# Mutating a Nanobody Against RelE

Target, addiction module toxin RelE from the Patescibacteria group: MQYVFKGNSVKEFSKLHKKAQSQIKQKLDFYMSAQSPLDFAEHLTDFELGEYRFRIGDYRVAFDVENNTVKILKVGHRKDVYK

Starting nanobody, numbered sequentially along the chain: QVQLVETGGGLVQTGGSLRLSCKASGRTSSISATGWFRQAPGKERDFVAKITYILGFITYADSVKGRFTISRDNASNMVYLLMNNLKPEDTAVYYCAASTEYYLSSTSPEAFAYWGQGTQVTVSS

Modelled complex:
């Protein structure tokens, strides 16, 4: 699978500390290389955040899946994403 | 629309160097990444290198790591590929490509919406 940042999510990602960016990138790349990438995700019931979420340390990556592609909608620290 | 033009190709001896240039024009503010691909006769286009604009992440194909360097000059809308220690197997048409979607790690040609015409690089023994 591939992943792409949609809407404001790339700007959210760019504001994270460089170490956080590297950690999230490494985990996303690992998940996408797995046989079943969605096995690492939580299925969300609140459609405002997206269909799924990865938990990467203190960070959260909310996304939809479309055309076998992870479309990232929100990314941030767990304290910020739940507003 | 984005238009891409490659320059700097040519004939060079094994062990030599070339610098390819990619100039972007048109709606260049929509570009999120620029990459280089190459295609040898009878083969598919292979990924060479890319640079993302917002975060500056650089990716190289394993076959060119340590020999090739991608760089960007924001002021001139130029992206360069410096190719050192060239080998006969580097002989190909080299293409510049631009993405308008933010694919952080993808090296697939399908992630790139705009393509240049290509420039020939020939490495002789």
């Amino acid at each position: 699978m591939q992943y792409v940042f949609k809407g404001n999510s790339v700007k959210e990602f760019s504001k994270l500390h460089k170490k956080a960016q590297s950690q999230i990138k490494q985990k996303l790349d690992f998940y996408m290389s797995a046989q079943s990438p969605l096995d690492f995700a939580e299925h969300l019931t609140d459609f405002e955040l997206g269909e799924y979420r990865f938990r990467i340390g203190d960070y959260r990556v909310a996304f939809d899946v479309e055309n076998n592609t992870v479309k990232i909608l929100k990314v941030g620290h767990r304290k910020d994403v739940y507003k | 629309q984005v238009q891409l033009v490659e320059t700097g190709g040519g004939l060079v001896q094994t062990g030599g160097s070339l610098r390819l240039s990619c100039k972007a024009s048109g709606r260049t503010s929509s570009i999120s990444a620029t990459g280089w691909f190459r295609q040898a006769p009878g083969k598919e286009r292979d990924f060479v290198a890319k640079i993302t604009y917002i975060l500056g992440f650089i990716t190289y194909a394993d076959s060119v790591k340590g020999r090739f360097t991608i760089s960007r000059d924001n002021a001139s809308n130029m992206v360069y590929l410096l190719m050192n220690n060239l080998k006969p197997e580097d002989t190909a048409v080299y293409y510049c490509a631009a993405s308008t979607e933010y694919y952080l790690s993808s090296t697939s040609p399908e992630a790139f919406a705009y393509w240049g015409q290509g420039t020939q690089v020939t490495v002789s023994s």

All structures here are modelled, and all binding effects are predicted from them rather than measured.

## Mutant 1

Q: For Y103W/A113D, which way does binding move?

A: Upward: predicted binding improves. In the binder's CDR3, Tyr103 rests on target Val4, whereas the broader tryptophan also reaches target Gln2, Tyr3 and Thr69. Binder position 113 makes no lasting contact, so the ring is the likelier cause, though it is not tested alone. Both mutations enter the baseline.

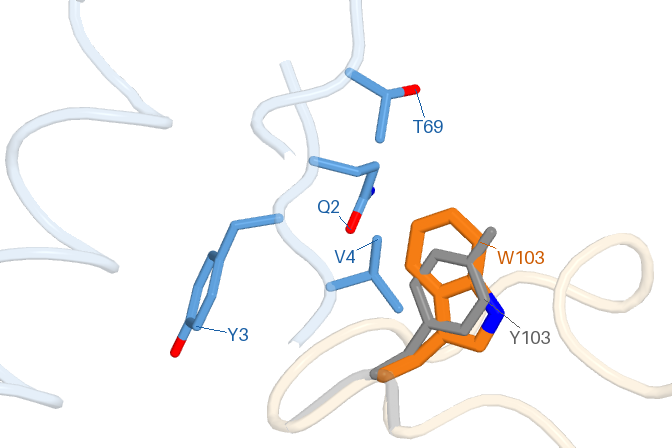
Y103W beside target Gln2, Tyr3, Val4 and Thr69, with the old side chain gray, the new one orange and target residues blue. Dashes in these pictures mark polar contacts in a single prediction; the text counts only contacts that most of the models share.

## Mutant 2

Q: Is S105L/S106T likely to strengthen binding?

A: No, it is predicted to weaken it greatly. Binder Ser105 hydrogen-bonds to target Tyr3 and Asp29, while binder Ser106 grazes target Gln2. Leucine has no hydroxyl to keep Ser105's bonds, a plausible cause, but the mutant cannot be placed reliably on the target.

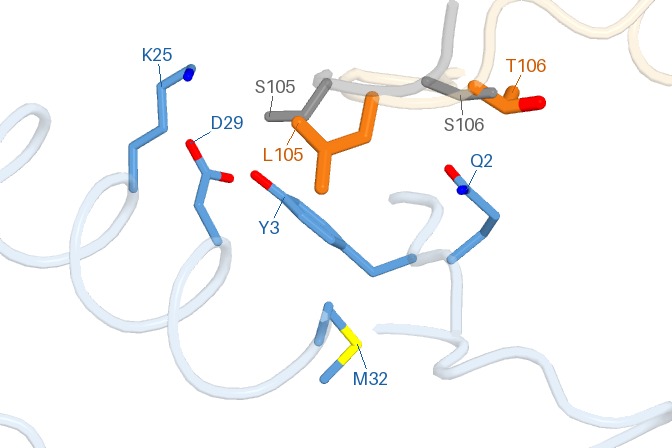
S105L/S106T near target Gln2, Tyr3 and Asp29.

## Mutant 3

Q: Does Y102V/S106G make the nanobody bind better?

A: No, it is expected to bind far worse. Binder Tyr102 shares a backbone hydrogen bond with target Phe5 and lies against that residue and target Val10. Valine may underfill this space and glycine may loosen the loop, though the new contacts are uncertain.

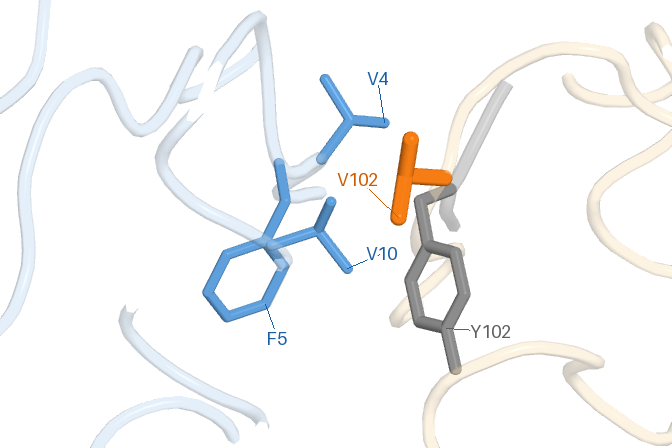
Y102V beside target Val4, Phe5 and Val10.

## Mutant 4

Q: Does L55V affect binding?

A: It seems to: modelled binding improves. In the binder's CDR2, Leu55 meets the target's helical Val10, Phe13 and Ser14. Valine trades target Val10 for Gln21, and binder Phe57 now reaches target Phe13, so the shorter side chain may let the loop settle more snugly. The baseline takes L55V.

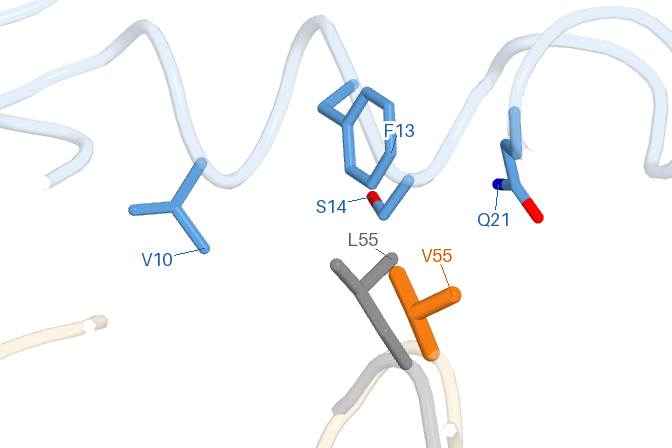
L55V among target Val10, Phe13, Ser14 and Gln21.

## Mutant 5

Q: In which direction does S32A/I54E shift binding?

A: Neither: predicted binding stays about the same. Binder Ile54 only brushes target Val10 and Ser14; glutamate contacts both more fully and hydrogen-bonds to the serine. The cost of stripping water from its charge may offset that gain. Position 32, in CDR1, stays off the interface, and the baseline is unchanged.

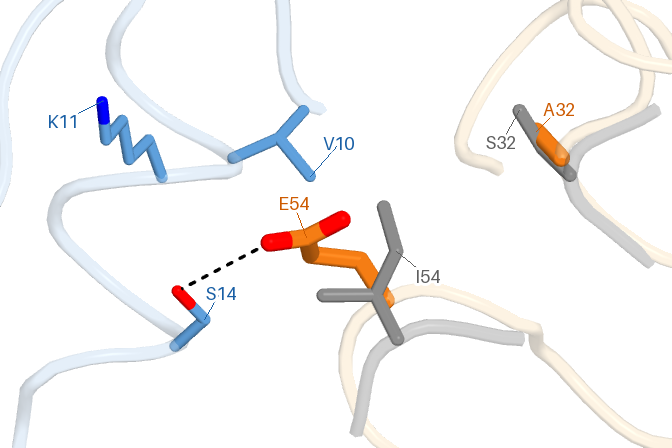
S32A/I54E with target Val10, Lys11 and Ser14.

## Mutant 6

Q: Is S32T/I58T/Y102R/W103Y likely to strengthen binding?

A: No, the prediction is much weaker binding. Binder positions 32 and 58 have no steady contacts to lose. Arginine brings charge to the hydrophobic patch at target Phe5 and Val10, and tyrosine shrinks the ring over target Tyr3, Val4 and Thr69. Either could hurt, but no dependable structure emerges to explain the loss.

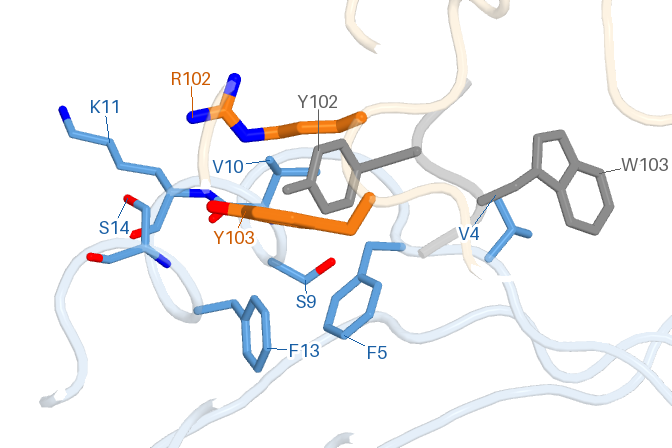
Y102R/W103Y laid onto the earlier design's pose, near target Val4, Phe5 and Val10.

## Mutant 7

Q: Does S105N give better binding?

A: No, computed binding is worse. Asparagine keeps the hydrogen bond to target Asp29 and still touches target Tyr3, but no longer hydrogen-bonds to it. Serine's compact hydroxyl appears better placed to serve both partners.

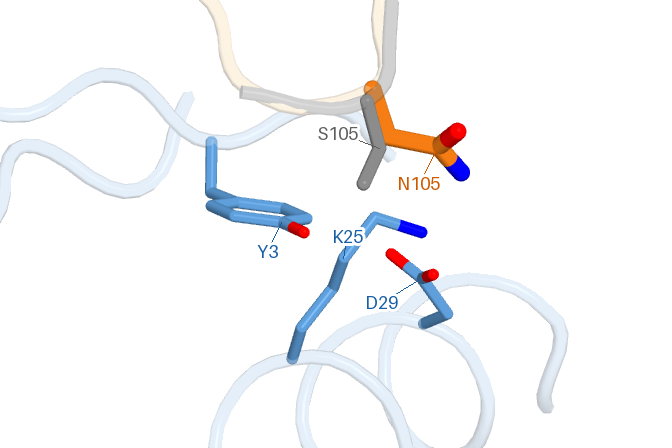
S105N beside target Tyr3, Lys25 and Asp29.

## Mutant 8

Q: Does W103Y/S106G/T107V/E110K alter binding?

A: Apparently so: predicted binding weakens. Binder Tyr103 touches target Gln2 but loses Thr69, glycine gives up Ser106's hydrogen bond to target Gln2, and binder Val55 leaves target Gln21. Binder positions 107 and 110 make no stable contact, so suspicion falls on the first two mutations.

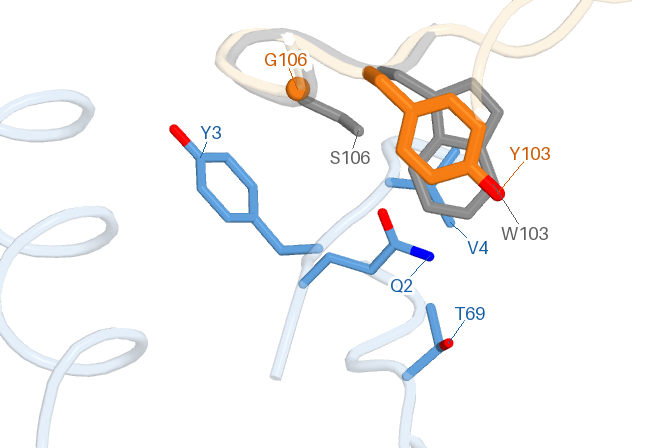
W103Y/S106G near target Gln2, Tyr3, Val4 and Thr69.

## Mutant 9

Q: For E101G, which way does binding move?

A: Downward: modelled binding deteriorates sharply. Binder Glu101 forms a salt bridge with target Lys6, and glycine offers nothing in its place. That charge pair probably matters, although added backbone flexibility could contribute too.

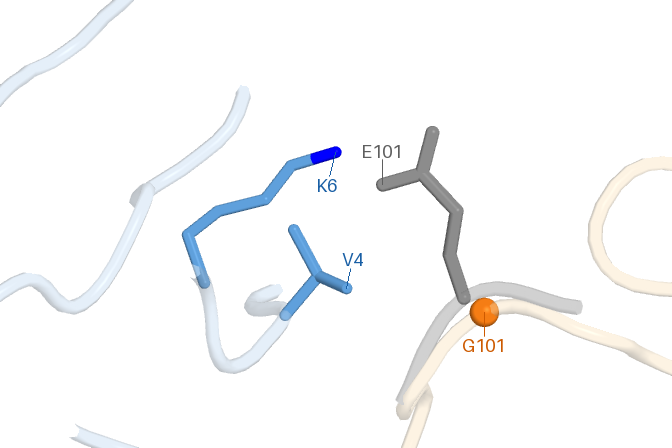
E101G beside target Val4 and Lys6.

## Mutant 10

Q: Is F57L likely to tighten binding?

A: No, it is predicted to weaken it severely. Binder Phe57 spans target Phe13, Gln21 and Lys25, while leucine keeps only the lysine. Binder Val55 also loses target Gln21. Hydrophobicity alone seems insufficient here without a ring's breadth.

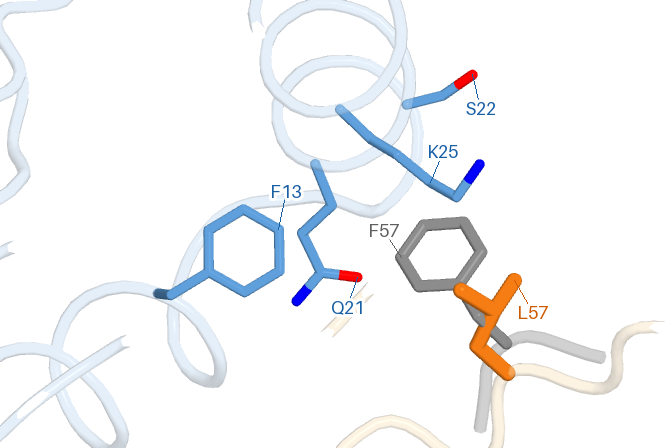
F57L near target Phe13, Gln21 and Lys25.

## Mutant 11

Q: Does F57Y/L104Y make the nanobody bind better?

A: No, it is expected to bind far worse. Binder Leu104 nestles among target Tyr3, Phe5, Phe13 and Lys25, sharing the last two with binder Phe57. A bulky ring at 104 and an added hydroxyl at 57 might crowd this region, but the modelled complex is too uncertain to tell.

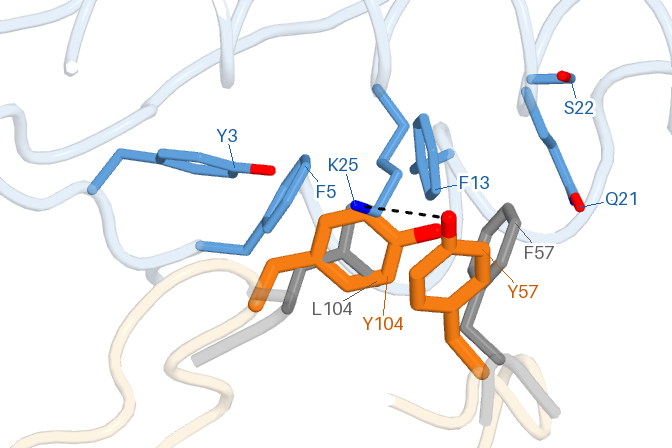
F57Y/L104Y among target Tyr3, Phe5, Phe13 and Lys25.

## Mutant 12

Q: Does A111I/D113A affect binding?

A: It seems to: predicted binding improves. Neither CDR3 position steadily touches the target before or after, so contacts do not explain the gain. Both mutations join the baseline, returning position 113 to its original alanine.

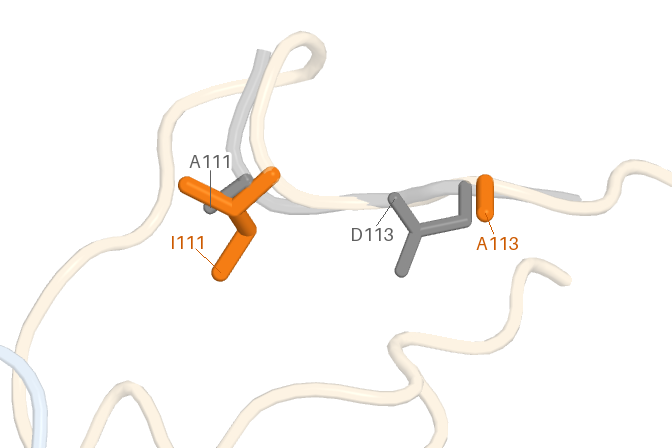
A111I/D113A, with no target residue close enough to draw.

## Mutant 13

Q: Where does W103F/L104I/S105D/S106I take binding?

A: Steeply downward, by prediction. Binder Asp105 gains a salt bridge to target Lys25, but loses serine's hydrogen bonds and sits near target Asp29, which probably repels it. Binder Phe103 loses target Gln2 and Thr69, and binder Ile106 touches that glutamine without a hydrogen bond. Binder Ile104 keeps leucine's partners, while binder Phe57 loses target Gln21. No single mutation can take the blame.

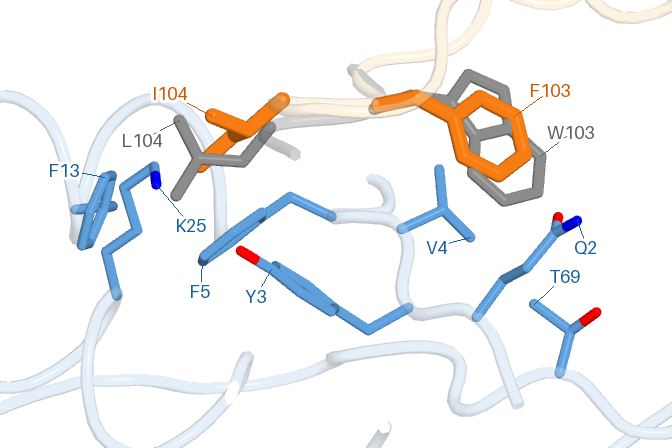
W103F/L104I near target Tyr3, Val4, Phe5 and Phe13.

## Mutant 14

Q: Is V55E/Y102S/S105T/S106K likely to strengthen binding?

A: No, computed binding is far weaker. The binder acquires a charge where Val55 meets target Phe13, loses its ring against target Phe5 and Val10, and replaces the serines bonded to target Gln2, Tyr3 and Asp29. Without a trustworthy bound structure, each remains only a suspect.

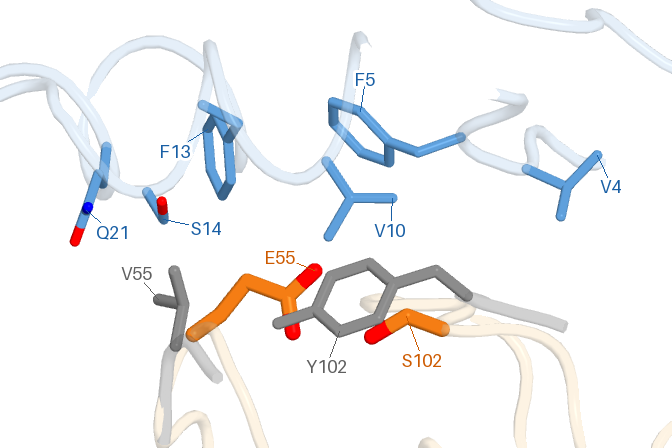
V55E/Y102S laid onto the earlier design's pose, near target Phe5, Val10 and Phe13.

## Mutant 15

Q: Does F57Y/E101A/Y102E/L104P give better binding?

A: No, predicted binding is much worse. Binder Tyr57 retains only target Lys25, alanine forfeits the salt bridge to target Lys6, and proline loses target Phe13 and Lys25. Binder Glu102 keeps the backbone bond to target Phe5 but no longer packs against it. These combined losses probably account for the decline.

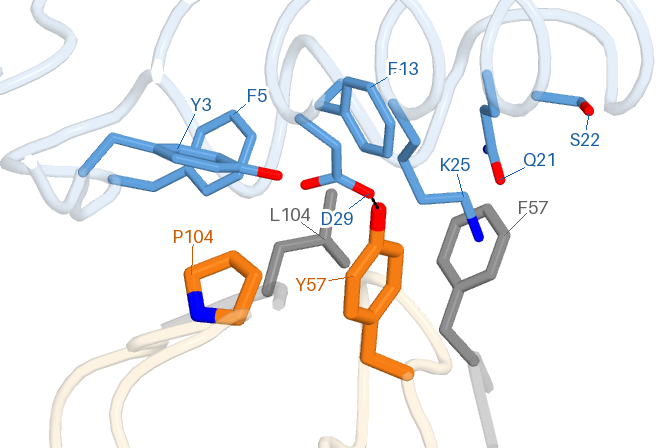
F57Y/L104P among target Tyr3, Phe5, Phe13 and Lys25.

## Mutant 16

Q: Does V55Y/Y102L change binding?

A: It appears to: modelled binding weakens. Binder Tyr55 leaves target Phe13, Ser14 and Gln21 for Lys18, and neighboring binder Ile54 shifts from target Val10 to Phe13 and Ser14. Binder Leu102 preserves its position's contacts, which suggests, without proving, that bulk at 55 is the trouble.

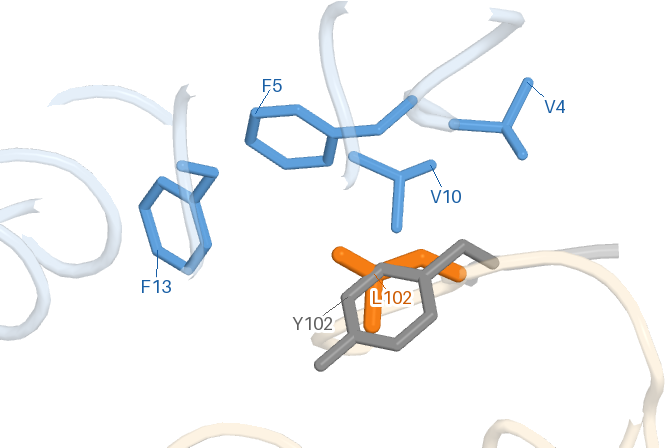
Y102L beside target Phe5, Val10 and Phe13.

## Mutant 17

Q: For I54E/F57W/S99A/Y102F, which way does binding move?

A: Upward: predicted binding improves. Binder Phe102 keeps tyrosine's contacts and adds target Phe13, plausibly suiting that hydrophobic patch. Binder Trp57 holds target Lys25 while exchanging Phe13 and Gln21 for Ser22. Binder Glu54 touches target Val10 as isoleucine does, and binder position 99 stays off the interface. The credit cannot be divided, and all four enter the baseline.

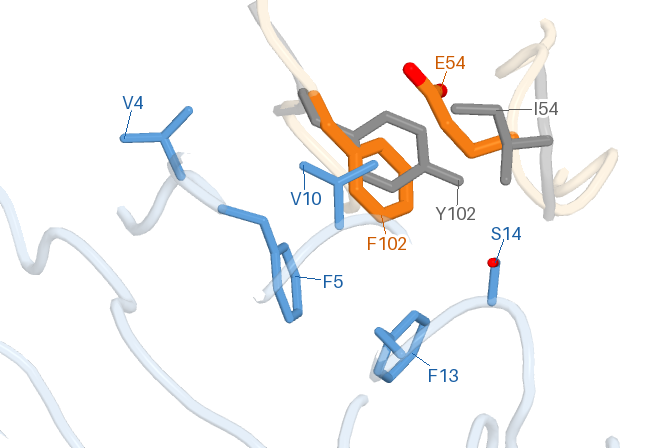
I54E/Y102F near target Phe5, Val10, Phe13 and Ser14.

## What this target wants

The best design, predicted to bind far better than the start, carries I54E/L55V/F57W/S99A/Y102F/Y103W/A111I and has a confidently modelled interface.

Its sequence: QVQLVETGGGLVQTGGSLRLSCKASGRTSSISATGWFRQAPGKERDFVAKITYEVGWITYADSVKGRFTISRDNASNMVYLLMNNLKPEDTAVYYCAAATEFWLSSTSPEIFAYWGQGTQVTVSS

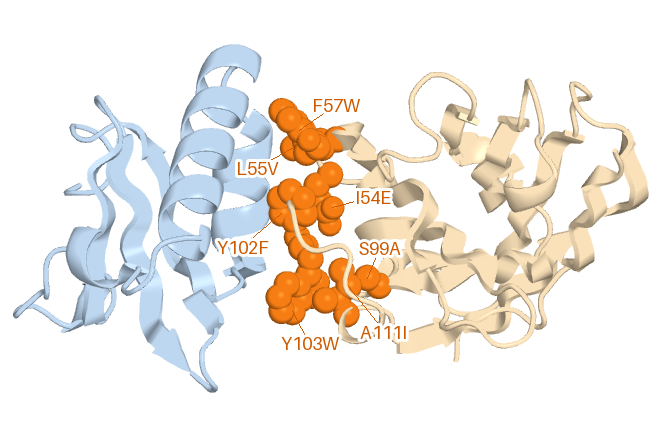
The final complex, target pale blue and binder pale orange, with side chains that differ from the start as orange spheres.

The predictions favor a CDR3 lying along the target strand from Tyr3 to Lys6. On the binder, that means glutamate at 101 for target Lys6, an aromatic residue at 102 with its backbone bonded to target Phe5, and tryptophan at 103 reaching target Thr69. Leucine at 104 fits between strand and helices, and serines at 105 and 106 offer small hydroxyls to target Tyr3, Asp29 and Gln2.

Against the target's helices, the predictions favor a compact valine at binder position 55 and a broad ring, phenylalanine or tryptophan, at 57, while 54 accepts isoleucine or glutamate. They disfavor removing the acid at 101, replacing the ring at 57 with leucine, or enlarging Ser105. Less certainly, since these appear only in combinations, they also warn against bulk or charge at 55, small or charged residues at 102, and tyrosine or proline at 104.